Interviewer: The binder covers a patch of strands and loops, with aromatic, acidic and basic side chains, on a TLDc domain-containing protein from Enterobacterales.

The target sequence is: MQLLSLRTIDGDTLYLKFRNVITEAFLDTPTKSYDFFGDVVLSQCINGSLIFALEYGSPYIKGCLVTGWENGFKGKNSPEGFCFAERNIPEAVWFGKNNILIIIRNQMDVGTWKGKYIIYDNAKKSGERAYSSDNLPSKDGYMIFALNK

The starting antibody Fv is: VH: DVQLQESGPSLVKPSQTLSLTCSVTGDSITLGVWSWIRKFPGNRLEYMGYVLNKENIYYNPSLKSRISITRDTSKNQYYLDLNSVTTEDTATYYCANLHKGYWGQGTLVTVSA VL: DIVLTQSPATLSVTPGNSVSLSCRASQSVRRFLHWYQQKSHESPRLLIKYANTRDSGIPSRFRGRGRGTRFRLSINSVETEDFGMYFCQQLRQDPYTFGGGTKLEIK

Here is the predicted structure of the unmutated complex.
Amino acid sequence: MQLLSLRTIDGDTLYLKFRNVITEAFLDTPTKSYDFFGDVVLSQCINGSLIFALEYGSPYIKGCLVTGWENGFKGKNSPEGFCFAERNIPEAVWFGKNNILIIIRNQMDVGTWKGKYIIYDNAKKSGERAYSSDNLPSKDGYMIFALNK
Amino acid sequence: DVQLQESGPSLVKPSQTLSLTCSVTGDSITLGVWSWIRKFPGNRLEYMGYVLNKENIYYNPSLKSRISITRDTSKNQYYLDLNSVTTEDTATYYCANLHKGYWGQGTLVTVSA
Amino acid sequence: DIVLTQSPATLSVTPGNSVSLSCRASQSVRRFLHWYQQKSHESPRLLIKYANTRDSGIPSRFRGRGRGTRFRLSINSVETEDFGMYFCQQLRQDPYTFGGGTKLEIK
Repeated sequence: MQLLSLRTIDGDTLYLKFRNVITEAFLDTPTKSYDFFGDVVLSQCINGSLIFALEYGSPYIKGCLVTGWENGFKGKNSPEGFCFAERNIPEAVWFGKNNILIIIRNQMDVGTWKGKYIIYDNAKKSGERAYSSDNLPSKDGYMIFALNK
Repeated sequence: DVQLQESGPSLVKPSQTLSLTCSVTGDSITLGVWSWIRKFPGNRLEYMGYVLNKENIYYNPSLKSRISITRDTSKNQYYLDLNSVTTEDTATYYCANLHKGYWGQGTLVTVSA
Repeated sequence: DIVLTQSPATLSVTPGNSVSLSCRASQSVRRFLHWYQQKSHESPRLLIKYANTRDSGIPSRFRGRGRGTRFRLSINSVETEDFGMYFCQQLRQDPYTFGGGTKLEIK
């Protein structure tokens, strides 16, 4: 699975390539083209998954963890995973039996959010997938991958 | 086709709370930076704040905790509350996603006795 | 906060002539700068995103240049529909900020 950047007259965007299929990289977007200017700030394969992030009007970072690829559903290839959007690049991904966590250090100098970490949990319903905390969860039952920049 | 639409009262009395709703169609608000901006008489624009998710919210320090921004993902709506308004809060209020270039039509809110 | 200073405040031009509008940032915003047009009683219209890329449907007479702290919006051969307010906006740092605007008016 490869991350591709395609430059067009209307800007850059990101694609996923898996075998001979190419689709838009962001899993949570409608089919509309989005314009991006900035750097890919994270692109890393971990535990058979791809995590990527684009600086989308700094300090705003948007990315996804792609955990699988559903082939042939309704004639479309459907990458699987979940997305995040925060002020910082994720520091780690924790793979558990029943969930996956993306660990992001919070930027505590702005806003009303006061926890040290923002944690994305794919077992939570859409819309409520992230929470803040001063402490990381118990490491028990997780395979933990630190992310390099 | 993405559309943002502001709704709420056009007249608010001093010391009351200004409450606005942004209804979004054509895109989901569950992720991304969904903002409130206002334009004062005299054409000055002020960025008020955003909601990114339920617990990641930013407020411009200039609003001194008078501001609250919340969302309801089941309705695909997000909200502005501005407490203790004065005549200086008279402005056209916009909801927007600045990274995607989406703006609502704007709603004029007048604060007057 | 990053202060955006636009100049001139007002620019009077005869249709058919070309103009250049300036936006200066108090510290680097890299390419994270947008240009907007706003006519009376309308929402802001995104013209140029990320310093130099026209938004979809924007005429080629609009051109953005710059990086860092100094940015320009050029309008070649101004048309009557181009009169109105123009402002820049940075997305480099919270809070996002807007310039004071340049009024483009008929001479």

How should I read your answers?

Designer: The structures and binding effects are all computed predictions, and none is measured. Binder residues carry HC or LC, for heavy or light chain, and are numbered sequentially along each. Unlabelled residues are the target's. Each mutant is made from and compared with the template, the best design so far.

Interviewer: Take HC Tyr50Arg in CDR-H2 with LC Tyr96Phe in CDR-L3. Is predicted binding stronger or weaker?

Designer: Weaker. In the template, HC Tyr50 hydrogen-bonds to Arg87, while LC Tyr96 only grazes Ser58. The mutant has no reliable pose. An arginine facing Arg87 could be repelled, but the edits come together, so neither can be blamed alone.

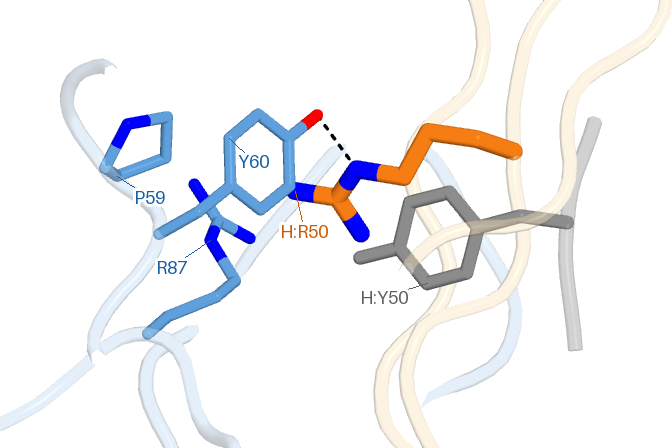
HC Tyr50Arg near Pro59, Tyr60 and Arg87, with the old side chain gray, the new one orange and target residues blue. Only one of the repeated predictions is pictured each time, with dashes for its possible hydrogen bonds; the discussion ignores those that don't recur across predictions.

Interviewer: Is HC Leu52Tyr, also in CDR-H2, expected to bind less well than the template?

Designer: Yes, weaker binding is predicted. The leucine rests against Tyr60, Ala85 and Glu86, and with tyrosine the binder's placement becomes uncertain. A long, rigid ring may not fit a space that suits a compact aliphatic group.

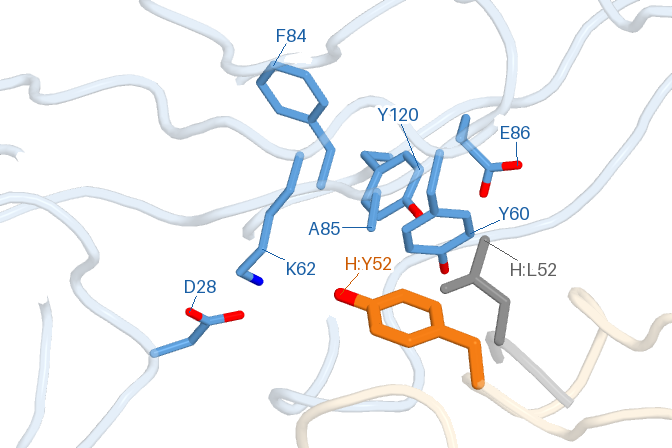
HC Leu52Tyr with Tyr60, Ala85, Glu86 and their neighbours.

Interviewer: Predict what HC His99Gly in CDR-H3 does to target engagement.

Designer: It probably weakens it. The histidine hydrogen-bonds to the backbone of Tyr56 and lies against Tyr56 and Tyr60. Glycine has no side chain for either job, which may be why no dependable pose emerges.

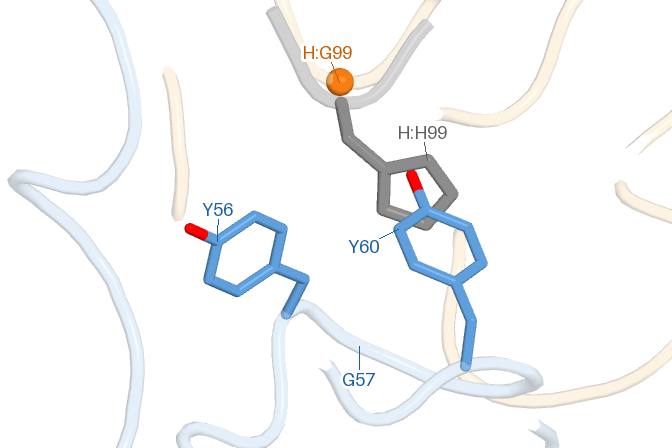
HC His99Gly beside Tyr56, Gly57 and Tyr60.

Interviewer: Stronger or weaker for HC Val33Ala in CDR-H1?

Designer: Weaker, in the prediction. The valine sits against the Tyr60 ring, and the alanine mutant cannot be placed with confidence. Valine's branched shape plausibly provides a fit that a lone methyl group cannot.

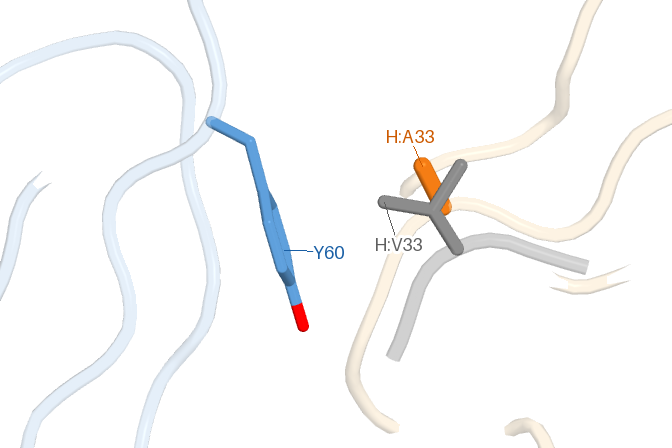
HC Val33Ala beside Tyr60.

Interviewer: Would you anticipate poorer predicted binding from HC Tyr58Ser in CDR-H2?

Designer: Yes, poorer binding is expected. The tyrosine covers Val110 in a target loop. The mutant's pose is unresolved, but I infer that a small, polar serine leaves that nonpolar side chain exposed.

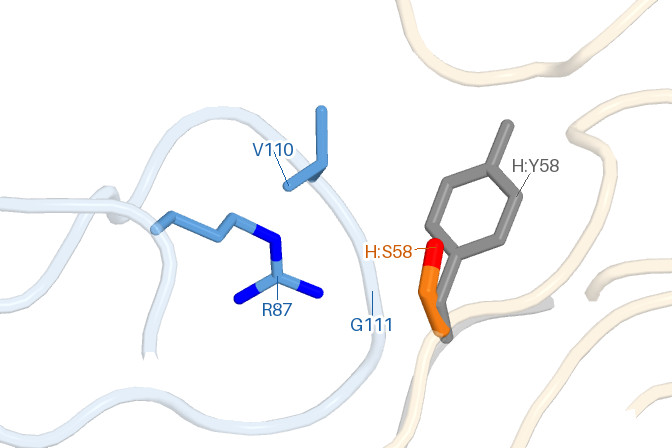
HC Tyr58Ser, laid onto the template's pose, with Arg87, Val110 and Gly111.

Interviewer: What do you predict for HC Asn56Tyr, in the same loop?

Designer: Probably weaker engagement. The asparagine hydrogen-bonds to Glu86 while nestling against Trp113. Tyrosine holds its polar group much farther out and needs more room, so it may spoil both contacts. The model offers no trustworthy pose to check that against.

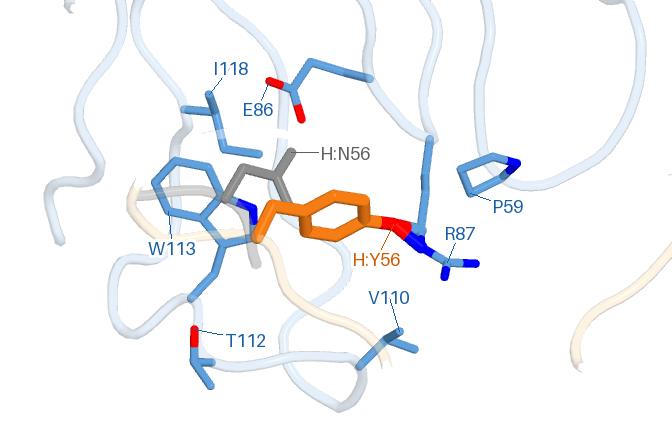
HC Asn56Tyr among target residues including Glu86, Arg87 and Trp113.

Interviewer: Pick the word for HC Leu31Met in CDR-H1 with LC Tyr50Leu in CDR-L2: stronger or weaker?

Designer: Weaker, as modelled. HC Leu31 lies along Cys83, Phe84 and Ala85, and LC Tyr50 meets Phe37. Both replacements are hydrophobic, yet the docking becomes doubtful. Shape may matter here, though I cannot separate the two edits.

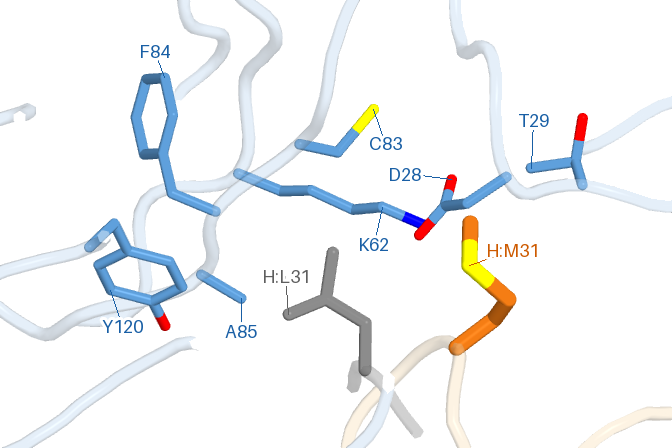
HC Leu31Met, laid onto the template's pose, near Cys83, Phe84 and Ala85.

Interviewer: Is LC Tyr50His on its own expected to bind less well than the template?

Designer: Yes, that is the prediction. The tyrosine's contact with Phe37 gives way to an uncertain pose. Histidine is smaller and more polar, and the earlier leucine has no ring, so both results fit a preference for a broad aromatic face against Phe37.

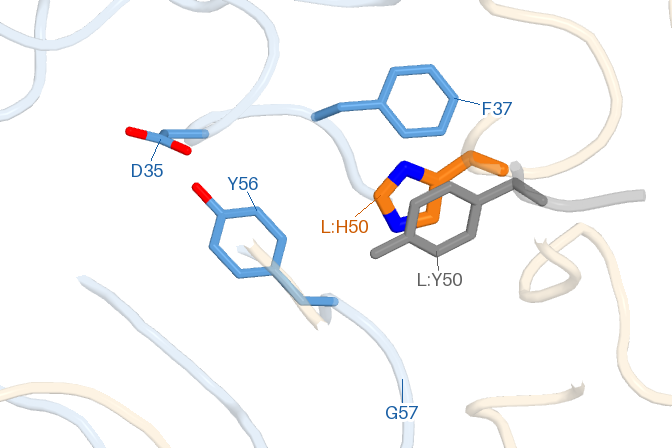
LC Tyr50His with Asp35, Phe37, Tyr56 and Gly57.

Interviewer: And the consequence of HC Lys100Pro in CDR-H3?

Designer: Probably no real change in engagement. The lysine sits near Lys62, a like charge, whereas proline makes no lasting contact with the target. Removing that repulsion might seem helpful, but the contacts do not explain why it brings no gain. The template keeps its lysine.

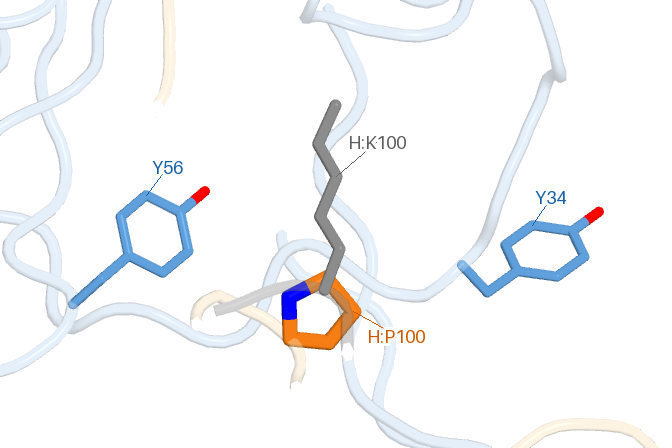
HC Lys100Pro near Tyr34 and Tyr56.

Interviewer: Does LC Arg92Asp in CDR-L3 come out stronger or weaker?

Designer: Stronger, by prediction, and it becomes the template. The arginine only brushes Ser58. With aspartate, this position forms a backbone-to-backbone hydrogen bond with Ser58, while LC Leu91 loses its own. The bond moves along by a residue, which suggests the loop settles differently once the long, positive side chain is gone.

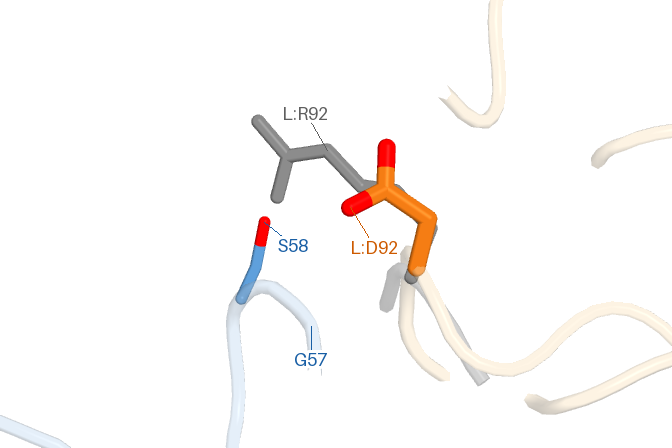
LC Arg92Asp beside Gly57 and Ser58.

Interviewer: Would you expect HC Val33Arg in CDR-H1 to fall below this template?

Designer: Yes, much weaker binding is predicted. In place of valine's contact with Tyr60, there is no credible pose. Arginine is long and charged, and probably hard to accommodate there. Taken with the alanine result, this suggests a site for a medium-sized nonpolar group.

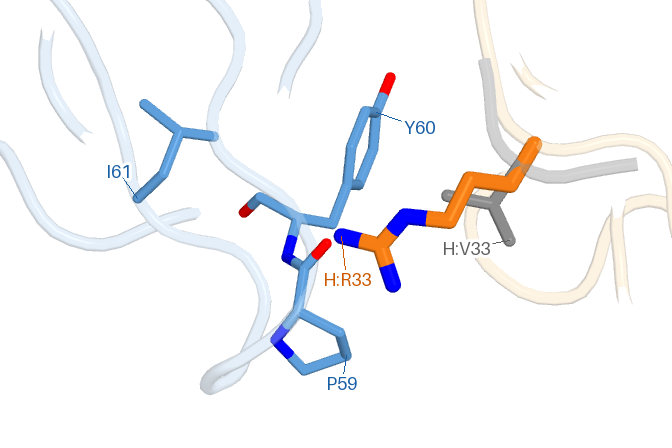
HC Val33Arg, laid onto the template's pose, with Pro59, Tyr60 and Ile61.

Interviewer: Predict the effect of LC Asp92Ser in CDR-L3.

Designer: Engagement probably stays about the same, and the template keeps aspartate. Serine makes only glancing contact with Ser58 and lacks the backbone hydrogen bond. So neither that bond nor the negative charge looks essential, and the earlier gain may come mostly from removing arginine.

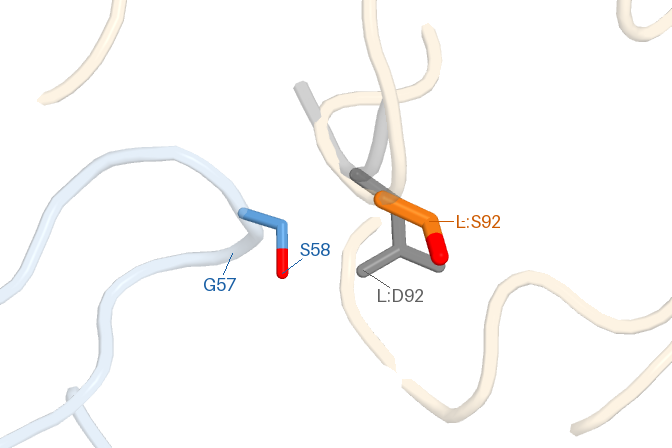
LC Asp92Ser beside Gly57 and Ser58.

Interviewer: Which word fits HC Gly32Gln in CDR-H1, stronger or weaker?

Designer: Stronger, as computed, so the edit is carried forward. Glycine skims Tyr60 and Ala85, and glutamine merely skims Tyr60. The gains lie elsewhere: HC Thr30 meets Glu128, the HC Leu31 backbone hydrogen-bonds to Tyr60, and HC Glu55 rests against Trp113. Meanwhile, HC Ile57 loses a backbone hydrogen bond with Thr112. Replacing a flexible glycine may steady the loop and position its neighbours better.

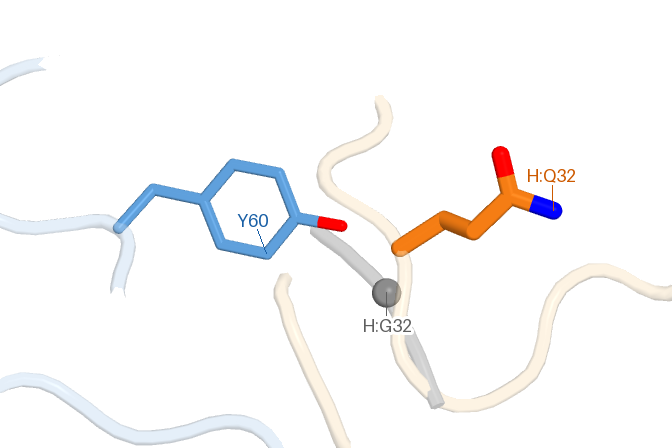
HC Gly32Gln beside Tyr60.

Interviewer: Is LC Phe32Thr in CDR-L1 with LC Leu91Val in CDR-L3 predicted to bind less well than the template?

Designer: Yes, far weaker binding is predicted. LC Phe32 spreads over Glu55, Tyr56 and Gly57, whereas threonine hardly reaches the latter two. LC Leu91 lightly touches Tyr56, Gly57 and Ser58, and valine no longer reaches Tyr56. LC Tyr96 gains contact with Pro59, evidently without compensating. Shrinking both side chains probably leaves this stretch poorly covered, though each edit's share is unknown.

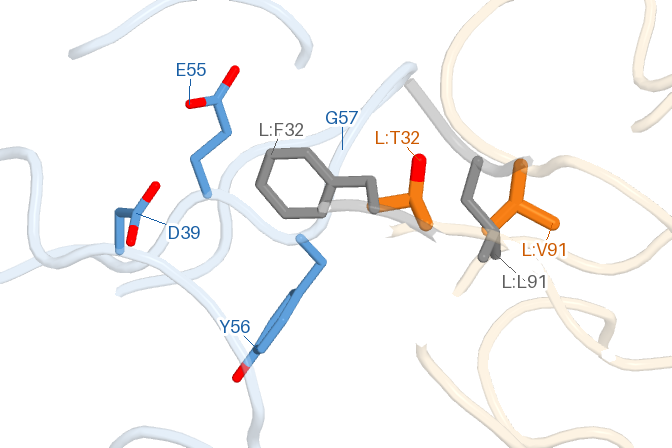
LC Phe32Thr and LC Leu91Val with Asp39, Glu55, Tyr56 and Gly57.

Interviewer: What is your prediction for HC Asn53His in CDR-H2 with LC Leu91Phe in CDR-L3?

Designer: Probably stronger engagement, and both edits enter the template. Histidine keeps the asparagine's hydrogen bond to Glu86 but drops the one to the Ala85 backbone. Phenylalanine presses against Tyr56, which leucine only grazed. HC Glu55 gains packing and a hydrogen bond with Ser132, and LC Tyr96 meets Pro59, while HC Asn56 loses its hydrogen bond and packing with Arg87. Fuller coverage of Tyr56 is a plausible contributor, but neither edit is tested alone.

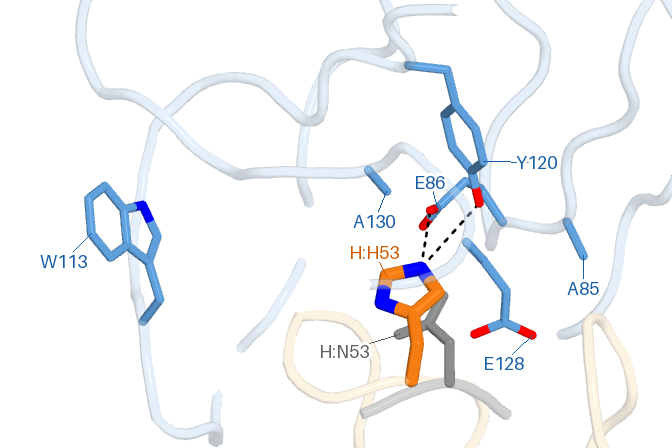
HC Asn53His with Ala85, Glu86, Trp113 and nearby target residues.

Interviewer: Which design is best overall?

Designer: That one, combining HC Gly32Gln, HC Asn53His, LC Leu91Phe and LC Arg92Asp. It is predicted to bind far better than the starting design, and its interface is modelled with confidence.

Its sequence is: VH: DVQLQESGPSLVKPSQTLSLTCSVTGDSITLQVWSWIRKFPGNRLEYMGYVLHKENIYYNPSLKSRISITRDTSKNQYYLDLNSVTTEDTATYYCANLHKGYWGQGTLVTVSA VL: DIVLTQSPATLSVTPGNSVSLSCRASQSVRRFLHWYQQKSHESPRLLIKYANTRDSGIPSRFRGRGRGTRFRLSINSVETEDFGMYFCQQFDQDPYTFGGGTKLEIK

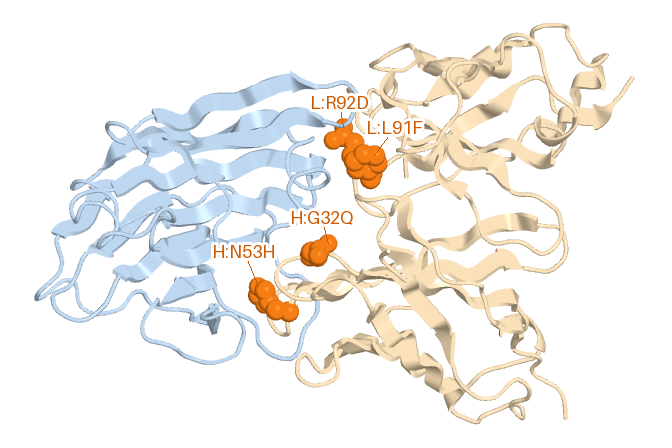
The whole final complex, with the target pale blue, the binder pale orange and side chains that differ from the start as orange spheres.

Interviewer: So what does this target want from a binder?

Designer: The predictions favor well-fitted cover for its aromatic residues. Tyr60 takes the medium-sized HC Val33 and the ring of HC His99, which also hydrogen-bonds to the Tyr56 backbone. Tyr56 is covered by phenylalanines at LC 32 and LC 91, and Phe37 by LC Tyr50. Leucines at HC 31 and HC 52 suit the strand around Ala85, and tyrosine is favored over serine at HC 58.

Among the polar contacts, Glu86 takes hydrogen bonds from HC His53 and HC Asn56, and Arg87 pairs with HC Tyr50 and LC Asp94. The final model also has salt bridges from LC Arg30 to Glu55, LC Arg31 to Asp39 and HC Arg71 to Glu128, though no edit tests them. Short polar residues are favored at LC 92, and glutamine over glycine at HC 32.

The predictions argue against arginine at HC 33 or LC 92, tyrosine at HC 52 or HC 56, and shrinking the side chains that cover Tyr56, Tyr60 and Phe37.